The target is the [NiFe]-hydrogenase assembly chaperone HybE from Sphaerotilaceae.

Target sequence: MSDDAPQRRLAGLEAVFRRIATTRMRGVPVLNPALSVQAIGFGPDPLRTAPDAAPTMLGVLVTPWFMNLLRLPLRPVDGRDAAALQAAGLAPLGRTVVRRYGEHALDFTGAHEAGEASGRSEAPGFMLGAWEQASLFSPMFAFADQPAAVATAREVMRLLRQSWRETAPPPAPPRHPREGEDPREPAAAAVVGARLRGHDGVGGPAGVGGPGRERMR

Starting minibinder sequence: SDELKKLLEELIELIRKFAKNKNISEEDFQKLRNVLSDLLEVAKEDNKVKEFVKQRLIFLLEAFKNNKDRDSFVSALKKNRFQFKIIARLLEKE

Here is the predicted structure of the unmutated complex.
């Protein structure tokens, strides 16, 4: 099976960073001891950065020393493999690219973590691999507790997804096979979206990061 | 708190205007500096919003003290527009 369940993917992400917190970062003064590692608001990334890229998730990772927005492929990508990165639409390790979600231009930096960095306690075959991250908060001392950090992460995701929806074209209604048969229960929603008609693809269009975006900084 | 919200929305709108235009009038730049100064003063004296929201806002605003050149100053503000909008949403939940 080439696809991992999103929950398993996020558990792996959290496990890697929990290990980093207790090993590489142990005793480092920048750690906020009131916080823990938690993935918040992960779901499908509407942004397409390569024509046939496999599914990518967008969400916030909260840790005791940073809060970052992540673009995380559902299946691991080897960040040492330039062709795999290009096919996945991911920036090379350490390189910063601009990604636009509605009106917001965010600087994402390519990152990679082999399962080996999470230690020999990881199950064989595990690899977190490559992702992209945008810094939101560093350090994290302004957050008194985990609920404050989580609430902030949720607002980040709400804002970002709302900005995308406001600038993306509405999805087109289902094409001939579905229109010629029945409107489904989502057909009422498709009819509403169809007010803007003329679509063979879905809103959140491929390759441009939102049709409502003109140019980017 | 209402004053804080108003000033922050004013700042966000100014930053949005600057993101659309590469040339910043002297009038708009002076308005930006006035809004930033007022916002920092109001934030430091505010005692109604949650502490983490206030501290984050002050941190962002004070970071601009190190951007003396006009273009660097405006560039830094544009990069932080998303952060200011996050704070505005958190203030609305107060």
């Amino acid at each position: 099976m080439s696809d991992d369940a999103p929950q398993r993917r996020l558990a792996g992400l959290e496990a890697v960073f929990r290990r980093i917190a207790t090993t590489r970062m142990r005793g480092v003064p920048v750690l906020n001891p009131a916080l823990s590692v938690q993935a918040i608001g992960f779901g499908p990334d509407p942004l397409r950065t390569a024509p046939d890229a496999a599914p990518t998730m967008l969400g916030v990772l909260v840790t005791p020393w940073f809060m970052n927005l992540l673009r995380l492929p559902l299946r691991p990508v080897d960040g040492r493999d330039a062709a795999a990165l290009q096919a996945a639409g991911l920036a090379p390790l350490g390189r910063t690219v601009v990604r636009r979600y509605g009106e917001h231009a965010l600087d994402f930096t390519g990152a990679h973590e082999a399962g080996e960095a999470s230690g020999r306690s990881e199950a064989p075959g595990f690899m977190l691999g490559a992702w992209e991250q945008a810094s939101l908060f560093s350090p994290m001392f302004a957050f008194a507790d985990q609920p404050a950090a989580v609430a902030t992460a949720r607002e980040v995701m709400r804002l970002l997804r709302q900005s995308w929806r406001e600038t993306a074209p509405p999805p087109a209604p289902p094409r001939h096979p579905r229109e010629g048969e029945d409107p489904r229960e989502p057909a009422a929603a498709a009819v509403v979206g169809a007010r803007l008609r003329g679509h063979d693809g879905v809103g959140g269009p491929a390759g441009v990061g939102g049709p409502g975006r003109e140019r980017m900084r | 708190s209402d004053e804080l919200k108003k000033l922050l929305e004013e700042l966000i709108e100014l930053i949005r205007k600057f993101a659309k235009n590469k040339n910043i009038s002297e009038e708009d730049f002076q308005k930006l500096r006035n809004v930033l100064s007022d916002l920092l003063e109001v934030a430091k004296e505010d005692n109604k919003v949650k502490e983490f929201v206030k501290q984050r806002l002050i941190f962002l605003l004070e970071a601009f003290k190190n951007n003396k050149d006009r273009d660097s100053f405006v560039s830094a503000l544009k990069k932080n527009r998303f952060q200011f909008k996050i704070i505005a949403r958190l203030l609305e939940k107060e």

Every structure here is predicted, and every verdict on binding is computed from those structures rather than measured.

I86Y, in helix 4 of the binder, is predicted to destabilize the complex severely. The original Ile86 rests against the target's Val156, whereas with tyrosine the binder cannot be placed reliably, so there are no new contacts to compare. A likely reason is that a large ring with a polar hydroxyl does not fit where a compact aliphatic side chain meets the target helix. The starting design remains the running best.

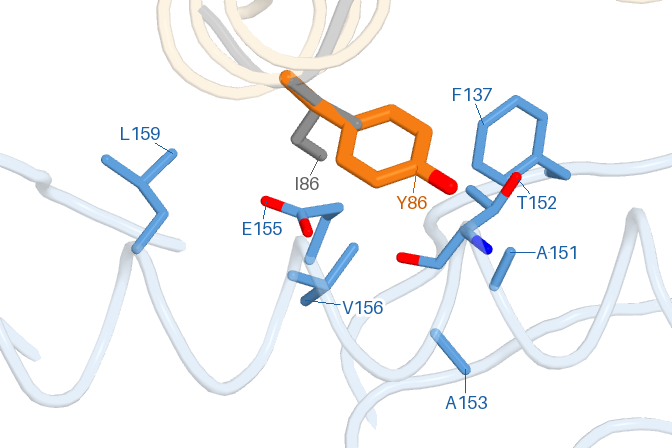
I86Y, with the variant laid onto the earlier pose, showing the old side chain in gray, the new one in orange and target residues, including Thr152, Glu155, Val156 and Leu159, in blue. Here and below, any dashes link polar atoms that lie close in one sampled model; the description keeps to bonds found in a majority of the models.

Q55I with K78R leaves the predicted stability essentially unchanged. In binder helix 3, Gln55 only grazes the target's Ala142, and isoleucine makes fuller contact as the pose shifts. Position 78, in helix 4, has no lasting contact with the target as either lysine or arginine. The added nonpolar packing brings no evident gain in this pairing, and neither substitution is kept.

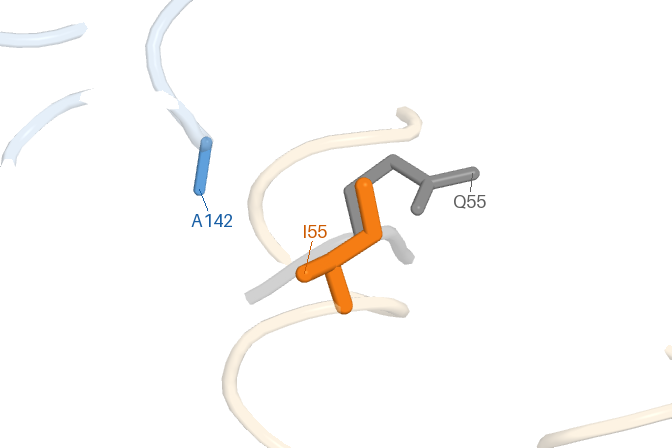
Q55I beside the target's Ala142.

Together, F82L and I86V are predicted to stabilize the complex. Both lie in binder helix 4. Phe82 spreads across the target's His104, Leu106, Leu136, Val156, Leu159 and Leu160, while Leu82 retains only His104 in this model. Val86, although smaller than isoleucine, reaches the target's Glu155 and Leu159 as well as Val156.

The binder also shifts. Its Gln83 gains packing against target Phe137, while its Arg56 and Arg89 lose their hydrogen bonds to the target's Leu136 backbone and Gln162, respectively. Smaller side chains may let the helix settle more comfortably, though neither substitution can be credited alone. This variant becomes the running best.

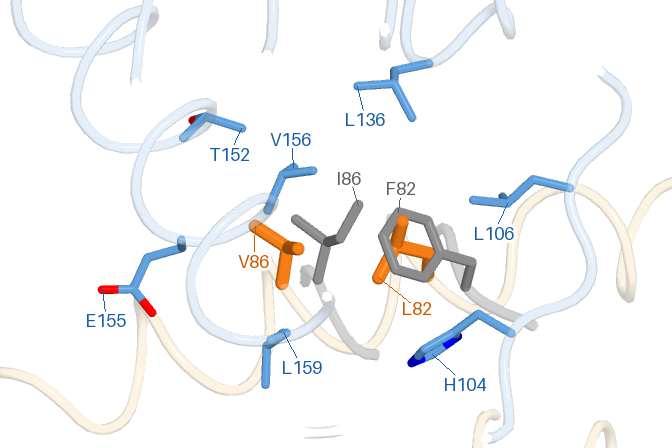
F82L and I86V among the target's His104, Leu106, Leu136, Thr152, Glu155, Val156 and Leu159.

R81F, also in helix 4, is predicted to make the complex more stable. Arg81 forms a salt bridge with the target's Glu103, and phenylalanine instead lies against both Glu103 and His104. As the pose adjusts, Arg16 from binder helix 1 takes over the salt bridge. The design thus seems to gain aromatic packing while still offering the glutamate a positive partner. Phe81 is carried forward.

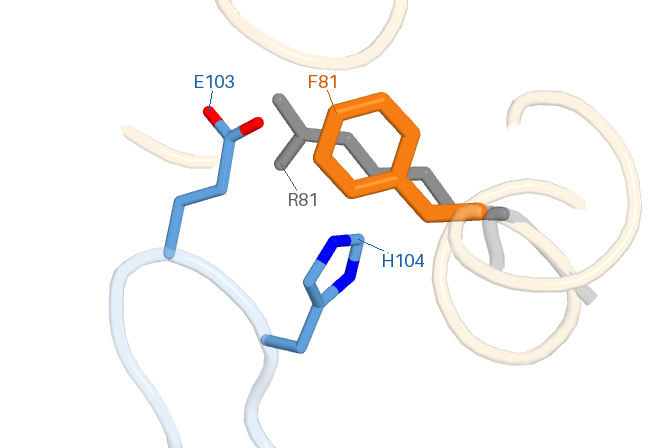
R81F next to the target's Glu103 and His104.

Combining F81D with K85A gives a large predicted destabilization. Asp81 hydrogen-bonds to the target's His104, but the packing of the phenyl ring is gone. Where Lys85 pairs with target Glu103 and leans on Leu159, alanine only brushes His104 and Leu159. The salt bridges from binder Arg16 to target Glu103 and from binder Lys79 to target Asp107 also disappear, and some new packing elsewhere does not compensate. Adding a negative charge and removing a positive one beside an acidic patch is plausibly the problem, although the effects cannot be separated. Both substitutions are dropped.

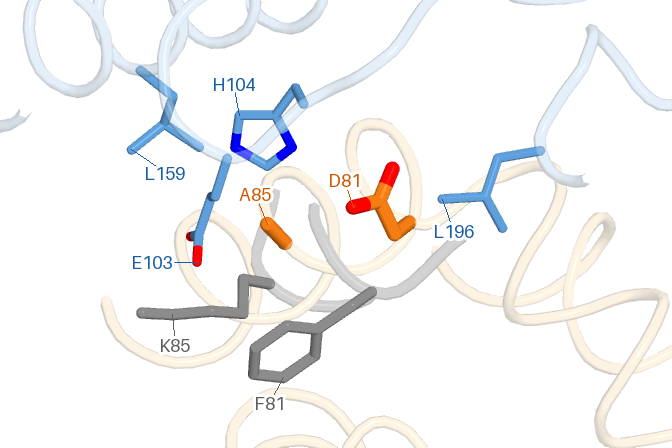
F81D and K85A near the target's Glu103, His104 and Leu159, with the old binder laid onto the new pose.

With L82Y, the complex is predicted to be much less stable. In the current running best, Leu82 touches the target's His104, Leu106, Leu159 and Leu160. Tyrosine keeps His104 and Leu106, adds Leu136 and hydrogen-bonds to the backbone of Ser135, but it lets go of Leu159 and Leu160. This suggests that a new hydrogen bond to the target's strand is poor payment for the hydrophobic contact lost on its helix. Leu82 stays.

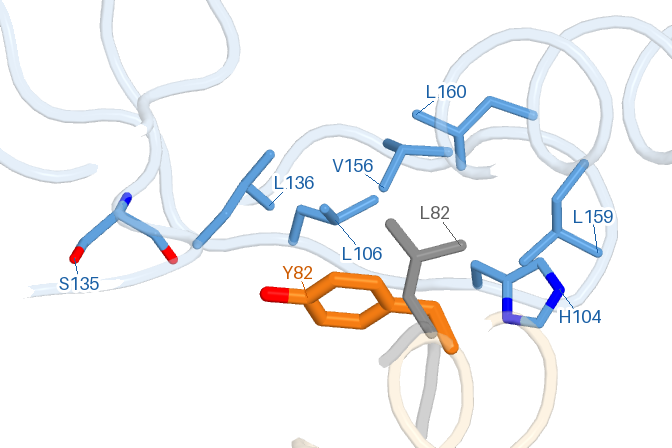
L82Y with the target's His104, Leu106, Ser135, Leu136, Val156, Leu159 and Leu160.

K85S is predicted to stabilize the complex. Serine gives up the lysine's salt bridge with target Glu103 but still touches Leu159 in a shifted pose. Since binder Arg16 already pairs with Glu103, the lysine may be dispensable, and a short side chain may be easier to accommodate than a long, flexible one. The contacts alone do not establish the reason. Ser85 joins the running best.

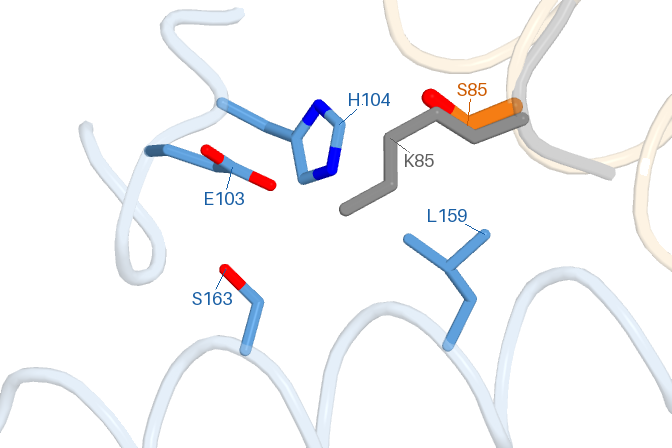
K85S alongside the target's Glu103, His104, Leu159 and Ser163.

R16M plus L82V is predicted to destabilize the complex sharply. Methionine cannot supply the charge that Arg16 offers to target Glu103, and valine has less reach than the leucine that spans the target's His104, Leu106, Leu159 and Leu160. No trustworthy pose emerges for this variant, so either loss, or both, could be responsible. The running best is unchanged.

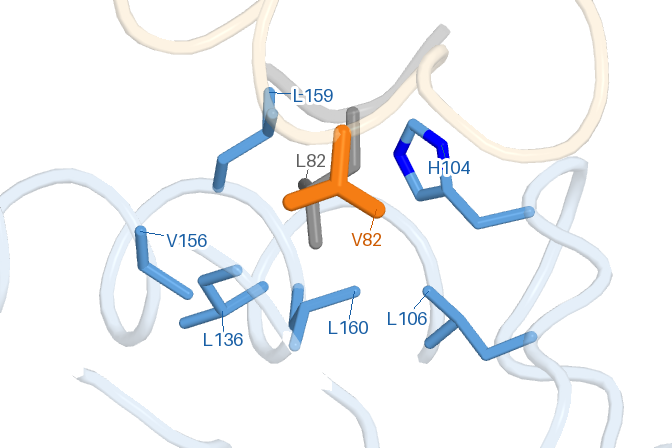
L82V amid the target's His104, Leu106, Leu136, Val156, Leu159 and Leu160.

K78R on its own makes no appreciable difference to predicted stability. The pose moves, but neither side chain holds a persistent contact with the target. That is unsurprising for an exchange that preserves charge at a position with no partner across the interface. Lys78 is retained.

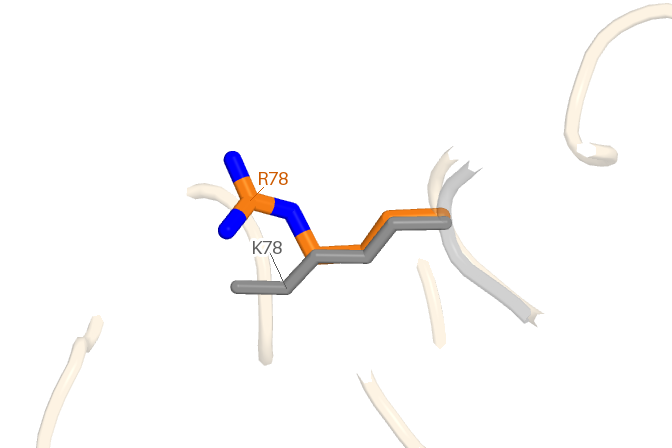
K78R, with the old binder laid onto the new pose and no target residue near enough to draw.

K54P, in binder helix 3, is predicted to destabilize the complex. Neither lysine nor proline engages the target consistently, yet the binder adopts a different pose. Proline lacks the backbone NH needed for helical hydrogen bonding, so it may distort the helix that presents the binder's Phe52 and Arg56. The substitution is not kept.

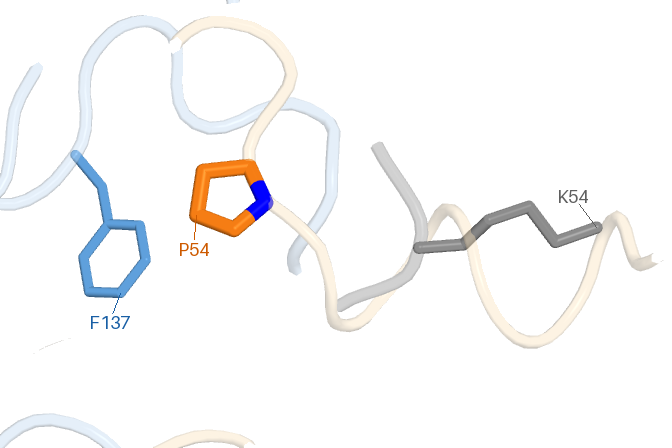
K54P and the target's Phe137, with the old binder laid onto the new pose.

Pairing K79L with R89F lowers the predicted stability of the complex. In helix 4, Lys79 forms a salt bridge with target Asp107, while Arg89 pairs with Glu155, hydrogen-bonds to Gln162 and lies along Leu159. The variant docks differently, with Leu79 against the target's Ala105 and Arg213, and Phe89 against its Ala151, Thr152 and Glu155. The lost polar interactions probably help position the helix, though their separate contributions are unknown. Lys79 and Arg89 remain.

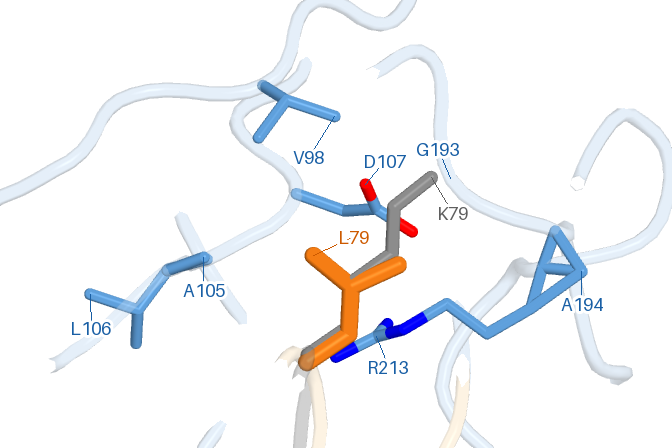
K79L near target residues including Ala105, Asp107 and Arg213, with the old binder laid onto the new pose.

F81R, which restores the starting residue, is predicted to destabilize the complex strongly. Like phenylalanine, arginine touches the target's Glu103 and His104, and it even adds a salt bridge to Glu103 and a hydrogen bond to its backbone. The contacts therefore do not explain the loss. Burying a charge, or competing with binder Arg16 for the same glutamate, may be costly. Phe81 stays, now favored over arginine in both directions of the swap.

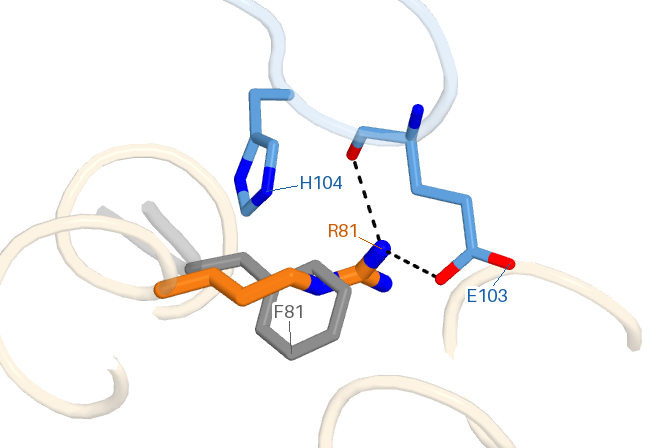
F81R beside the target's Glu103 and His104, with the old binder laid onto the new pose.

For R16E, in binder helix 1, the prediction is a large destabilization. The salt bridge to target Glu103 gives way to neighboring negative charges, and in the shifted pose binder Arg89 loses its hydrogen bond to target Gln162. The binder's Phe52 and Val86 pick up some packing, but repulsion and the lost polar contacts apparently outweigh it. The running best keeps Arg16.

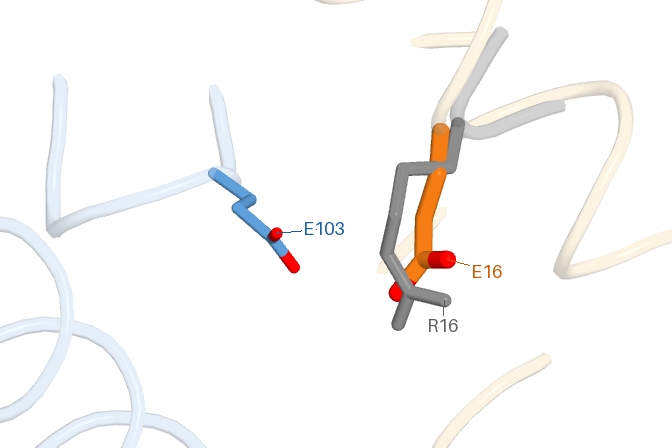
R16E with the target's Glu103.

R56L and L82I together are predicted to stabilize the complex. In helix 3, Arg56 touches only the target's Phe137, whereas leucine also covers Ala142 and Phe143, a nonpolar surface well suited to it. In helix 4, Ile82 preserves the leucine's contacts with target His104, Leu106, Leu159 and Leu160 and adds Leu136. Broader hydrophobic packing is the likely explanation, but the gain cannot be assigned to either site. Both substitutions enter the running best.

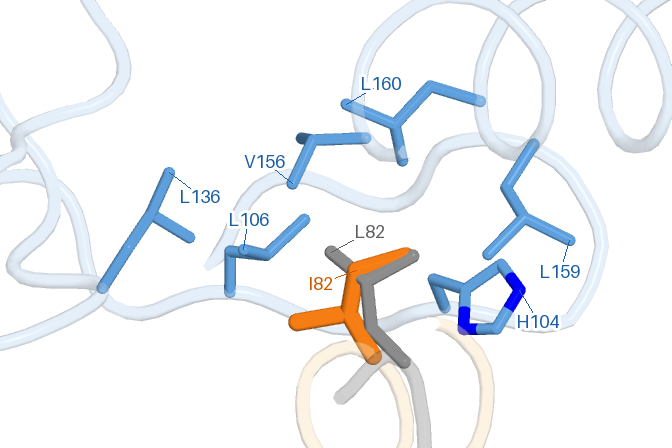
L82I among the target's His104, Leu106, Leu136, Val156, Leu159 and Leu160.

K54P combined with I58F is predicted to leave the complex far less stable. Neither helix 3 position has a lasting target contact before or after, but their neighbors suffer: binder Phe52 loses target Ala148, and binder Leu56 loses Phe137 and Ala142. This fits the idea that proline disturbs the helix, although the bulkier Phe58 may contribute too. The variant is set aside.

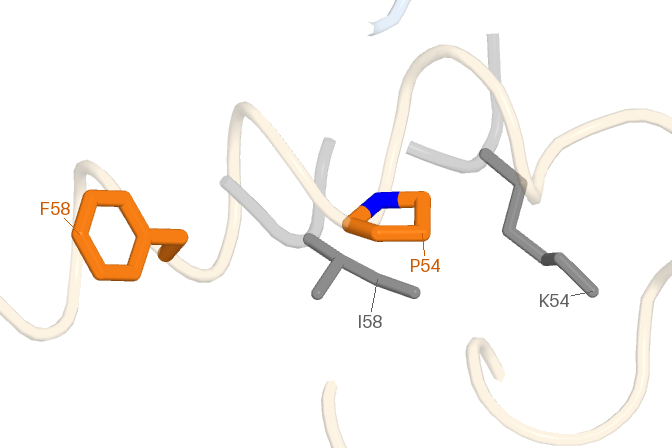
I58F and K54P, with the old binder laid onto the new pose and no target residue close enough to show.

N80A, in helix 4, is predicted to destabilize the complex greatly. Asn80 only skims the target's Gly204 and Pro205, and alanine makes no sustained contact, yet the binder takes up a different pose. Such faint contacts do not account for so large an effect. Asparagine might support the binder's local structure, but that is conjecture. Asn80 is kept.

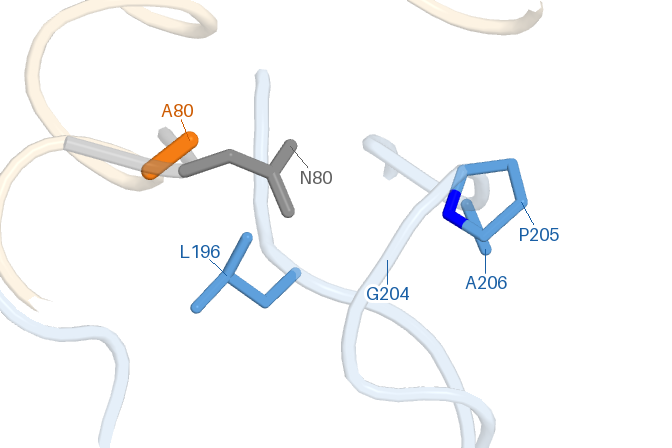
N80A near the target's Leu196, Gly204, Pro205 and Ala206.

The best design overall is the variant that introduces R56L and L82I. Relative to the start it carries R56L, R81F, F82I, K85S and I86V, and it is predicted to form a far more stable complex, with a confidently modelled interface.

Final sequence: SDELKKLLEELIELIRKFAKNKNISEEDFQKLRNVLSDLLEVAKEDNKVKEFVKQLLIFLLEAFKNNKDRDSFVSALKKNFIQFSVIARLLEKE

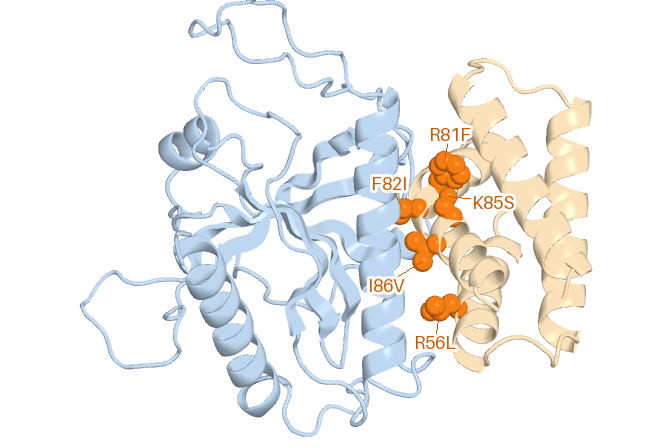
The whole final complex, with the target in pale blue, the binder in pale orange and the side chains that differ from the start as orange spheres.

Against this target, the predictions favor a hydrophobic center of moderate bulk on binder helix 4. Position 82 suits isoleucine or leucine, reaching from the target's His104 and Leu106 to its Leu159 and Leu160. Position 86 suits a compact residue such as valine against target Val156, position 81 a phenylalanine against Glu103 and His104, and position 85 a serine beside Leu159. The best model also retains binder Gln83, hydrogen-bonded to the target's Leu136 backbone, and binder Leu90 against Thr152 and Glu155. On helix 3, the nonpolar Phe52, Leu56 and Phe59 cover the target's Phe137, Pro139, Ala142, Phe143 and Ala148.

Around that center, the predictions favor positive binder side chains, most clearly Arg16 facing target Glu103. Lys79 facing target Asp107 and Arg89 facing Gln162 are supported only as a pair, and the role of Lys93 at Glu155 is untested. They disfavor tyrosine at binder positions 82 and 86, arginine at 81, acidic residues near target Glu103, proline at 54 in helix 3, and alanine in place of Asn80.